Scientist: The target is an antibiotic biosynthesis monooxygenase family protein from Halobacteriales: MIVVANRFDVDDEHSAAFVEQFKETSDHLTEHEGFRGFKVLTPEKADTHVSLTFWRSRDDFDAWVNSEDFAEAHEGDSLSDMMNAHPELEIHEVAFERESTEVIPTAE

The starting antibody Fv, numbered sequentially along each chain, is: VH: EVQLVESGGGLVQPGGSLRLSCAASGFTVSDYPIHWVRQAPGKGLEWVASIRIRKGSTYYADSVKGRFTISADTSKNTAYLQMNSLRAEDTAVYYCARESTSPMGIFYTDYWGQGTLVTVSS VL: DIQMTQSPSSLSASVGDRVTITCRASQSVYSNLAWYQQKPGKAPKLLIYSASLRLSGVPSRFSGSRSGTDFTLTISSLQPEDFATYYCQQERSYPWTFGQGTKVEIK

This is the structural model for those sequences.
């Protein structure tokens, strides 16, 4: 499993619009083979907004990057208007993982 | 089809002015950052200027600050580079380029025009 | 300003060779680095963005990597159509800067 983190320099007044922009693209991701999850983070004690995508493998992520869905999506709204600089992209392999034994309520 | 076509290059004397145009088709110019990159004959690439039209931000290389102005006219779907106080070292092919953005906010400059030649000579 | 030091300035290689071009940034640019190919009389063509991501339609023999401030473009098996000049560019901070270029000649 890999995690692709993208770190964005977004002014506070753009935070809500920034989050909304990503909601429209999450449906495209859910249909891709090897997609495992997507989270958008707003800073609580941090300098950046973060998008996290979770993939079964690097090959699955690379396949999505080279897909028609990816190509079509980049012709949409201008995310650059909400940022102060190009974001920082990081790709990490999950070395190990632990899960809570606590039952987590699901939203209806 | 996404296309960028530069125009307005030519021969000009030192101290003169030119306005370059970057006509966009297949996309709305205000939705994407636009860049000007130049290449002097036999030399490498040099970034010149960038514009984020909706944000209203402009950026310039130190070598052109105060002399060049990047702008856009959204009604004509065209970006411009106004070049004043031209010098011999401004002689180059000038390219305009569009920056694309992925849904994950990955930026890349994948569409380029074919360039327009500016020659500054006595 | 961030300076991009590219090497070698030129090279000659045979079809099928593995070619490596390096680019060093004078300070951290994170992964905000692109590689371009330019053929004579043509506009630059993007190959690699975000240091290691290949643009759609670029042959898989092209790959990019990063180690700190050192960046590498690799052509795993050089083809006749790969005769060109290659440039790196940082897009981390203004002014955005290019390397000096590497001319690849096919023997």
């Amino acid at each position: 499993m890999i995690v692709v983190a993208n770190r964005f320099d977004v002014d506070d007044e753009h935070s809500a619009a920034f989050v909304e922009q990503f909601k429209e693209t999450s449906d495209h991701l859910t249909e891709h083979e090897g997609f495992r999850g997507f989270k958008v983070l707003t800073p609580e004690k941090a300098d950046t907004h973060v998008s996290l995508t979770f993939w079964r493998s690097r090959d699955d992520f690379d396949a999505w990057v080279n897909s028609e869905d990816f190509a079509e999506a980049h012709e949409g709204d201008s995310l650059s208007d909400m940022m102060n600089a190009h974001p920082e992209l990081e790709i990490h392999e999950v070395a190990f993982e632990r899960e809570s034994t606590e039952v987590i309520p699901t939203a209806e | 089809e996404v296309q960028l076509v530069e125009s307005g290059g030519g021969l000009v004397q030192p101290g003169g002015s030119l306005r370059l145009s970057c006509a966009a088709s297949g996309f709305t110019v205000s939705d994407y950052p636009i860049h000007w990159v130049r290449q002097a004959p036999g030399k490498g690439l040099e970034w010149v200027a960038s514009i984020r039209i909706r944000k209203g931000s402009t950026y310039y290389a130190d070598s052109v600050k105060g002399r060049f102005t990047i702008s856009a006219d959204t009604s004509k779907n065209t970006a411009y580079l106004q070049m004043n106080s031209l010098r011999a070292e401004d002689t180059a092919v000038y390219y305009c380029a569009r920056e694309s953005t992925s849904p994950m906010g990955i930026f890349y400059t994948d569409y380029w025009g074919q360039g327009t030649l500016v020659t500054v000579s006595s | 300003d961030i300076q991009m030091t590219q090497s070698p300035s030129s090279l000659s290689a045979s079809v099928g060779d593995r070619v490596t071009i390096t680019c060093r940034a004078s300070q951290s640019v994170y992964s905000n680095l692109a590689w371009y190919q330019q053929k004579p009389g043509k506009a630059p063509k993007l190959l690699i963005y975000s240091a290691s991501l290949r643009l759609s339609g670029v042959p898989s023999r092209f790959s990019g990597s990063r180690s700190g401030t050192d960046f590498t473009l690799t052509i795993s098996s050089l083809q006749p159509e790969d005769f060109a000049t290659y440039y790196c560019q940082q897009e981390r901070s203004y002014p955005w800067t290019f390397g000096q270029g590497t001319k690849v000649e096919i023997k």

All structures and binding outcomes here are predictions from modelled complexes, not measurements.

The first round is VH R52K. Arg52, in CDR-H2, hydrogen-bonds to the backbone of target Met83. How would you characterise the outcome?

Colleague: Improved binding is predicted, so this becomes the current lead. Lys52 bonds to the target's Ser80 backbone instead. It keeps the positive charge, and its smaller tip may fit more easily.

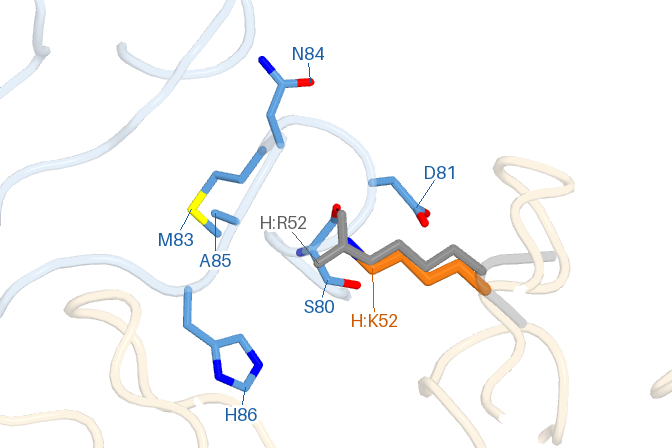
VH R52K beside target Ser80 and Met83, with the old side chain gray, the new one orange and target residues blue. Throughout, dashed lines are the polar contacts of just the one model drawn; the text follows the consensus of the predictions, so the two can differ.

Scientist: In CDR-H3, VH Thr101 packs against target Leu79, and its backbone bonds to His74. Does T101L improve, impair or maintain binding?

Colleague: It likely improves predicted binding and is carried forward. Leu101 gives up the His74 bond but covers target Leu79, Ser80 and Met83, the last two taken over from VH Phe107. A larger nonpolar side chain probably suits this largely hydrophobic patch.

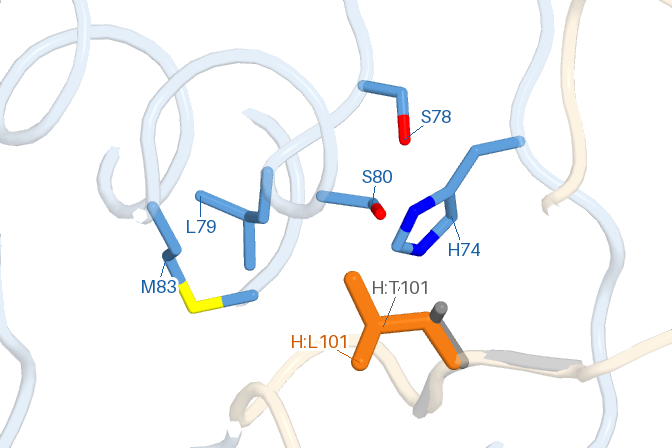
VH T101L with target His74, Leu79, Ser80 and Met83.

Scientist: Would VL Y49V/E91H make a stronger or weaker candidate? Framework Tyr49 rests on target Phe70, and the backbone of Glu91, in CDR-L3, bonds to target His86.

Colleague: Weaker, the predictions suggest, so we keep the current lead. His91 adds contact with target His86, but Val49 has no steady partner. Losing the aromatic ring against Phe70 could be the cost, though neither replacement is tested alone.

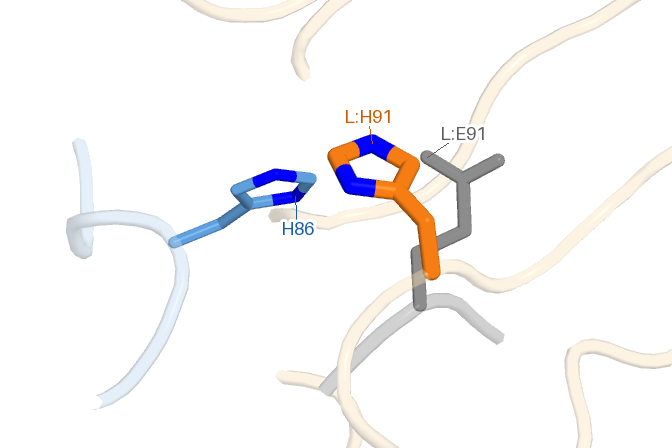
VL E91H next to target His86.

Scientist: What about VH S100N with VL Y30N? Ser100 has no steady target contact, while Tyr30, in CDR-L1, lies against target Glu88.

Colleague: Predicted binding is impaired, and the pair is dropped. Asn100 finds no partner, Asn30 stays against Glu88 and adds a hydrogen bond, and VH Ile106 leaves target Leu89. That lost packing may matter, but blame can't be assigned to either replacement.

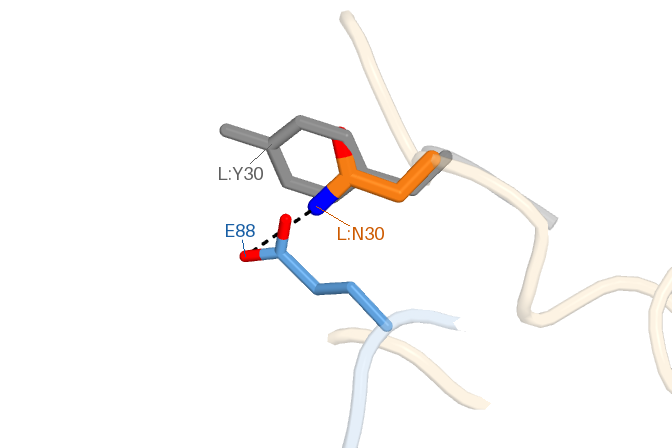
VL Y30N next to target Glu88.

Scientist: Next is VH Y32W with VL R92N. Tyr32, in CDR-H1, grazes target Ala73 and His74. Arg92 forms a salt bridge with target Glu88 and bonds to the His86 backbone. Your estimate?

Colleague: It likely impairs modelled binding severely, and is discarded. The variant has no reliably predicted placement, so there are no new contacts to read. Tryptophan's bulk or the lost charge might be responsible.

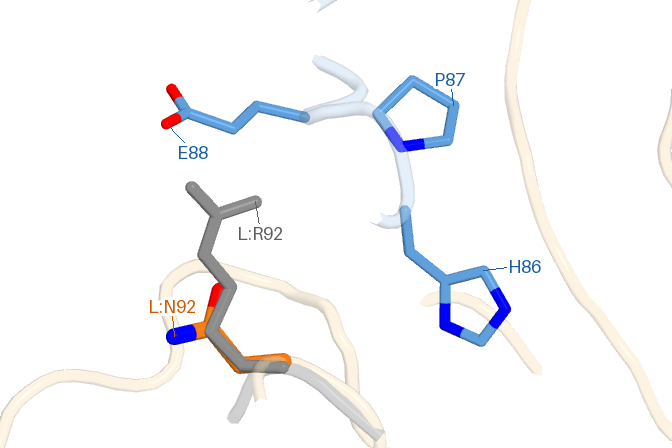
VL R92N, laid onto the earlier design's pose, with target His86, Pro87 and Glu88.

Scientist: And VH D31N with VL R92K, stronger or weaker? Asp31 only brushes the target loop around Gly76, and Arg92 again holds target Glu88 and His86.

Colleague: Neither; it seems equivalent in the predictions, and the current lead stands. Asn31 remains peripheral. Lys92 loses the His86 bond but keeps the salt bridge, as another positive side chain can.

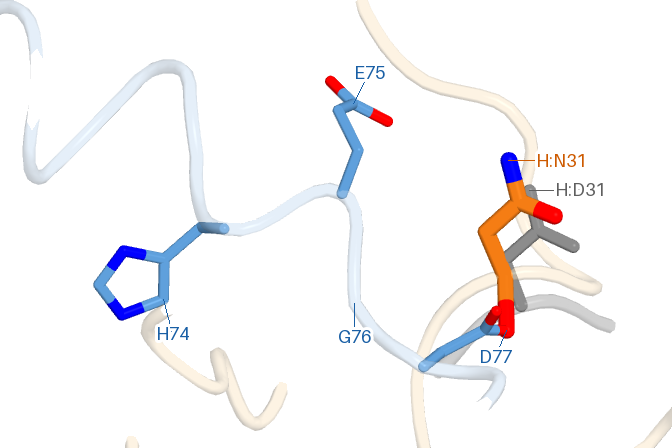
VH D31N near target His74, Glu75, Gly76 and Asp77.

Scientist: Characterise VH R54Y/S102R/Y108I. Arg54 pairs with target Asp81 and bonds to the Gly76 backbone. Ser102 and Tyr108 both sit against target Phe70.

Colleague: Impaired predicted binding, so none is kept. Tyr54 touches Asp81 but cannot form a salt bridge, Arg102 stays against Phe70, and Ile108 loses contact. VH Leu101 also slips off target Met83. Any of these changes could contribute.

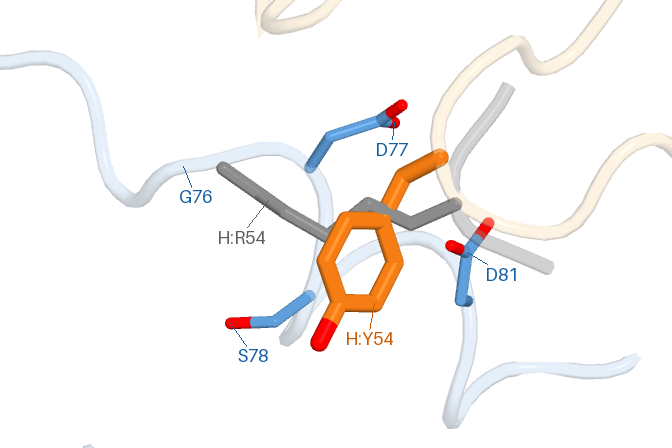
VH R54Y with target Gly76, Asp77, Ser78 and Asp81.

Scientist: How does VH S102K fare alone, at that same contact with target Phe70?

Colleague: It likely impairs binding in the model, and Ser102 stays. Lys102 still touches Phe70, but VH Leu101, Ile106 and Tyr108 lose target Met83, Leu89 and Phe70, respectively. A long, charged side chain may disturb the loop's packing, which also fits the arginine variant.

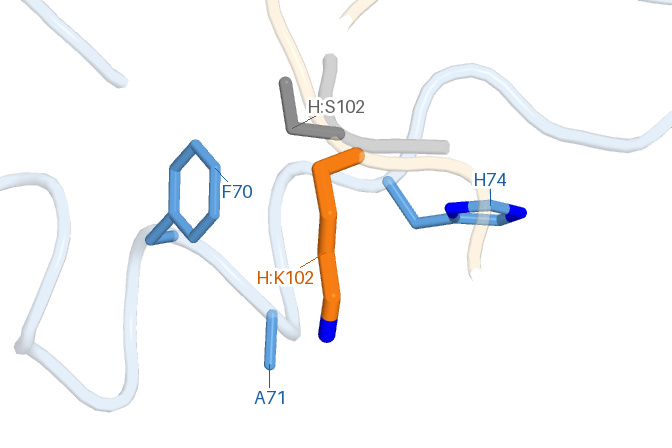
VH S102K with target Phe70, Ala71 and His74.

Scientist: Would VH R54H/G105N be stronger or weaker? Arg54 has its salt bridge to target Asp81, and the Gly105 backbone bonds to target Asn6, on a strand.

Colleague: Far weaker, by prediction, so both are left behind. His54 hardly reaches Asp81. Asn105 keeps the Asn6 bond but presses against target Phe8 and Phe22. Placing a polar amide among aromatic rings may be costly, as may losing the salt bridge.

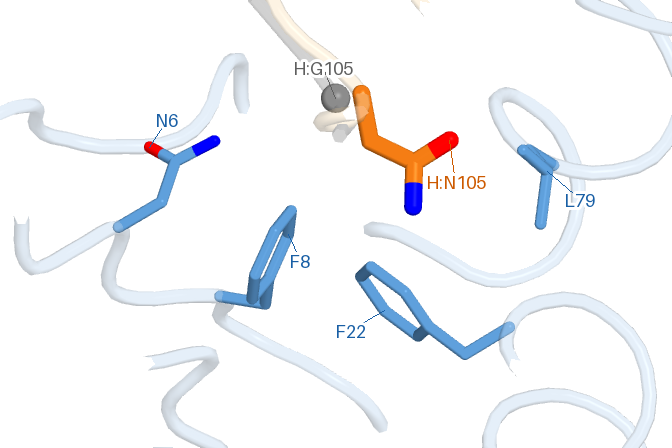
VH G105N with target Asn6, Phe8, Phe22 and Leu79.

Scientist: VL Leu53, in CDR-L2, nestles against target Phe61 and Leu89. What is the outcome of L53F?

Colleague: Greatly impaired binding is predicted, and leucine stays. Phe53 keeps both partners and adds target Ile91, yet VH Leu101 loses target Ser80 and Met83, and VH Glu99 loses its packing on target His86. The bigger ring may shift the whole Fv, so extra local contact need not help.

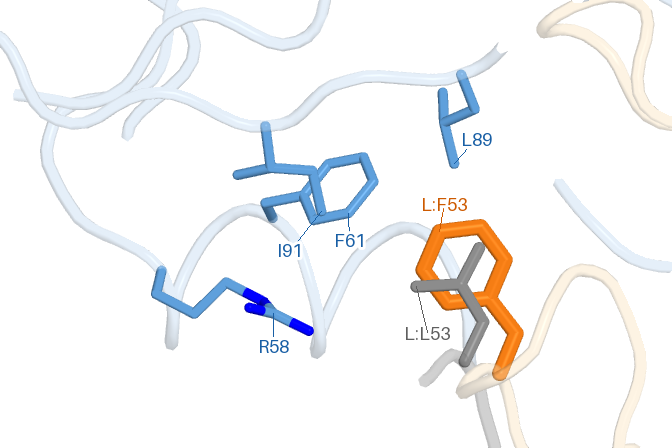
VL L53F with target Arg58, Phe61, Leu89 and Ile91.

Scientist: Estimate the effect of VH P103L with VL R92K/W96F. Pro103 touches target Thr25, His28, Phe70 and His74, Arg92 holds target Glu88 and His86, and Trp96 lies against His86.

Colleague: It likely improves predicted binding, and all three enter the current lead. Leu103 keeps a backbone bond to Thr25 and packs against Thr25 and His74. Phe96 stays on His86, while Lys92 has no steady contact and VH Lys52 loses its bond to target Ser80. The contacts don't explain the gain, though removing proline may let the loop settle differently.

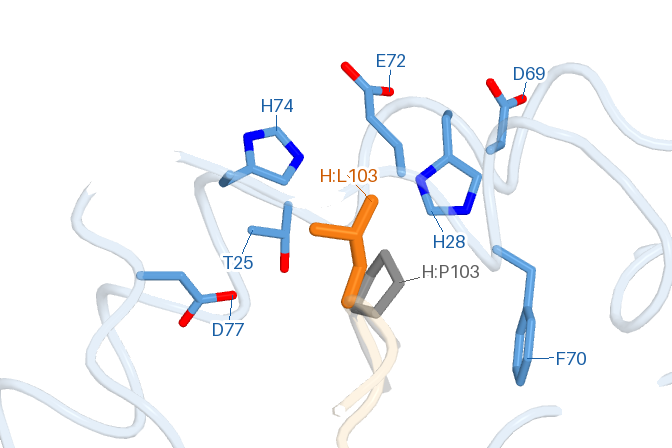
VH P103L with target Thr25, His28, Phe70 and His74.

Scientist: VH Tyr32 now rests on target Ala73. Is Y32H a stronger or weaker candidate?

Colleague: It seems equivalent in the model, so tyrosine remains. His32 makes no steady contact, suggesting that the Ala73 contact contributes little here.

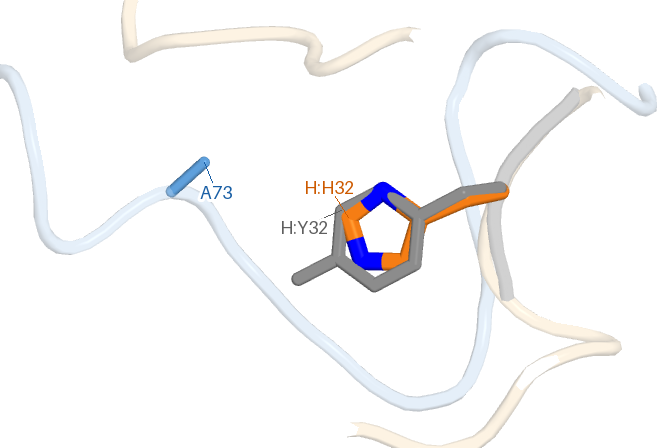
VH Y32H near target Ala73.

Scientist: How would you describe VH F107Y with VL Y30H/F96M? Phe107 covers target His86 and Pro87, Tyr30 meets target Glu88, and Phe96 meets His86.

Colleague: Predicted binding is essentially unchanged, and they aren't adopted. Tyr107 preserves the ring packing, His30 hydrogen-bonds to Glu88, and Met96 only skims His86. VL Lys92 regains the salt bridge with Glu88. Small gains and losses may cancel.

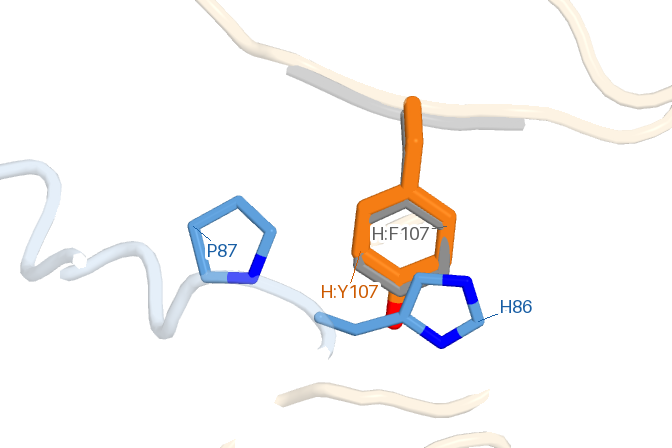
VH F107Y against target His86 and Pro87.

Scientist: Does VH L103E with VL Y30D/S31P improve, impair or maintain binding? Leu103 touches target Thr25 and His74, Tyr30 lies on target Glu88, and Ser31 brushes Glu88 and Leu89.

Colleague: It likely impairs predicted binding heavily, and is set aside. Glu103 loses the backbone bond to Thr25, Asp30 leaves Glu88, and Pro31 packs against target Leu89 and Ile91. Adding negative charges against an acidic target is a plausible cause, although proline may also strain CDR-L1.

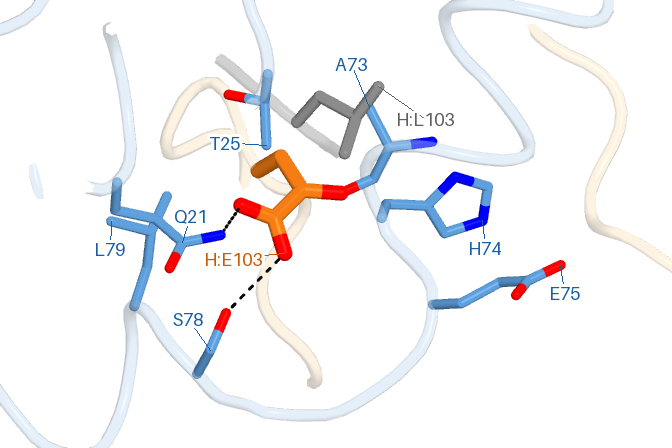
VH L103E with target Thr25, Ala73, His74 and Glu75.

Scientist: Would VL S31N alone be stronger or weaker, given serine's faint contact with target Glu88 and Leu89?

Colleague: Neither, the predictions say, so serine stays. Asn31 bonds to the Leu89 backbone, but that may merely replace a bond to water.

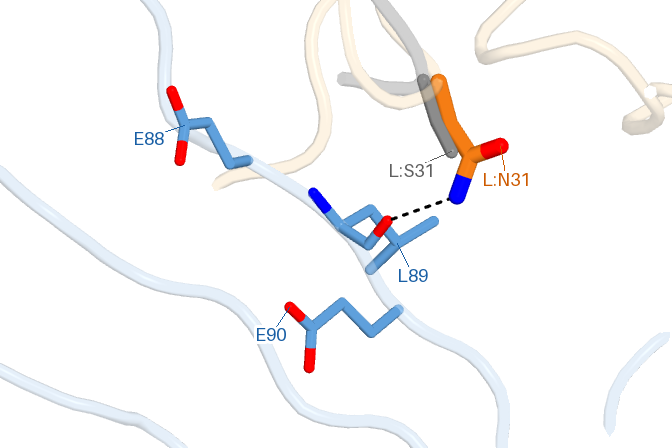
VL S31N with target Glu88, Leu89 and Glu90.

Scientist: Characterise VH D31W with VL Y30N. Asp31 now bonds to the backbone of target Gly76, and Tyr30 lies against target Glu88.

Colleague: Improved binding is predicted, and both join the current lead. Trp31 spreads over target Ala73, His74, Glu75 and Gly76, and Asn30 hydrogen-bonds to Glu88. Target Glu72 gains a salt bridge from VH Arg98 and a hydrogen bond from VH Ser100. Trading an acid for a broad ring plausibly suits this acidic loop. Y30N also appears in an earlier losing pair, so its own share is uncertain.

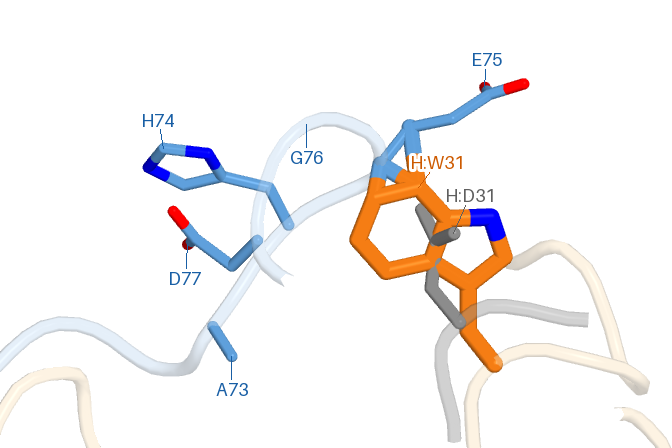
VH D31W along the target loop from Ala73 to Asp77.

Scientist: What is your estimate for VH F107S, where phenylalanine covers target His86 and Pro87?

Colleague: It likely impairs modelled binding sharply, and Phe107 stays. Ser107 scarcely reaches His86, and the bonds from VH Arg98 and Ser100 to target Glu72 disappear. Since tyrosine is tolerated in an earlier combination, an aromatic ring seems important here.

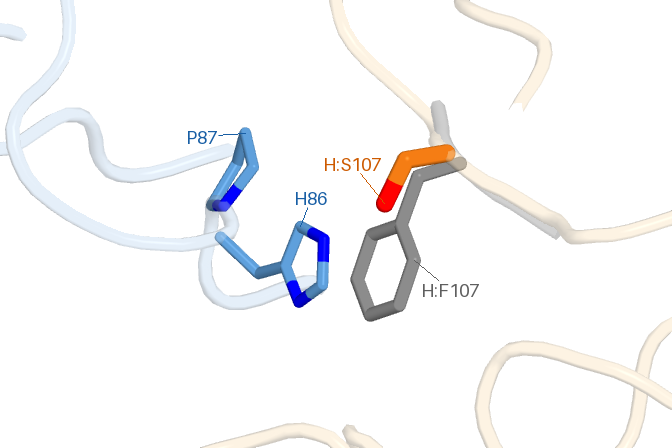
VH F107S near target His86 and Pro87.

Scientist: VH Ile106 spans target Phe70 and Leu89. Would I106T be stronger or weaker?

Colleague: Weaker, it seems from the prediction, so isoleucine stays. Thr106 keeps Leu89 but loses Phe70, and the same bonds to target Glu72 vanish. Threonine is probably too short and polar to bridge the two hydrophobic residues.

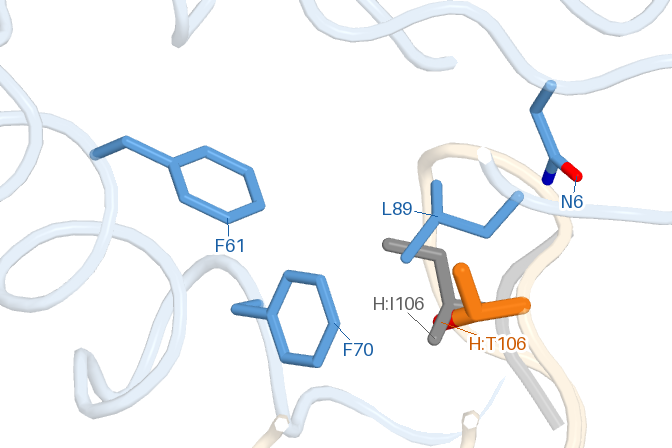
VH I106T with target Asn6, Phe61, Phe70 and Leu89.

Scientist: Which design comes out best overall?

Colleague: The one carrying VH D31W/R52K/T101L/P103L and VL Y30N/R92K/W96F. It is predicted to bind far better than the start, with a confidently modelled interface: VH: EVQLVESGGGLVQPGGSLRLSCAASGFTVSWYPIHWVRQAPGKGLEWVASIKIRKGSTYYADSVKGRFTISADTSKNTAYLQMNSLRAEDTAVYYCARESLSLMGIFYTDYWGQGTLVTVSS VL: DIQMTQSPSSLSASVGDRVTITCRASQSVNSNLAWYQQKPGKAPKLLIYSASLRLSGVPSRFSGSRSGTDFTLTISSLQPEDFATYYCQQEKSYPFTFGQGTKVEIK

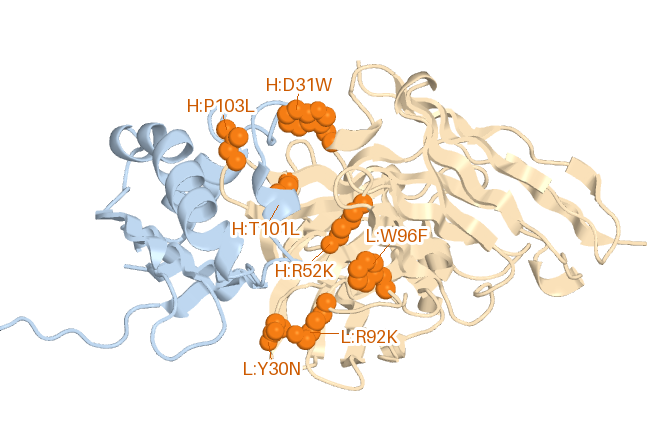
The final complex, with the target pale blue, the binder pale orange and side chains that differ from the start as orange spheres.

Scientist: What does this target want from a binder?

Colleague: The predictions favor a largely hydrophobic CDR-H3. In VH, that means leucine at 101 against target Leu79 and Met83, isoleucine at 106 across Phe70 and Leu89, and an aromatic ring at 107 over His86 and Pro87. VH Met104, never varied, reaches target Phe22, Phe38 and Trp64. Small residues appear to suit VH 102 and 105, while VH Leu103 and Trp31 are favored within their combinations.

Around that core, the best model meets the target's acids with positive or hydrogen-bonding side chains: VH Arg54 at Asp81, VH Arg98 and Ser100 at Glu72, and VL Asn30 and Lys92 at Glu88. Lysine is preferred to arginine at VH 52, and leucine to phenylalanine at VL 53.

The predictions argue against small polar residues at VH 106 or 107, a long positive side chain at VH 102, and extra bulk at VL 53. Less certainly, because they come only in combinations, they also disfavor removing VH Arg54, enlarging VH Gly105, and adding negative charge at VH 103 or VL 30.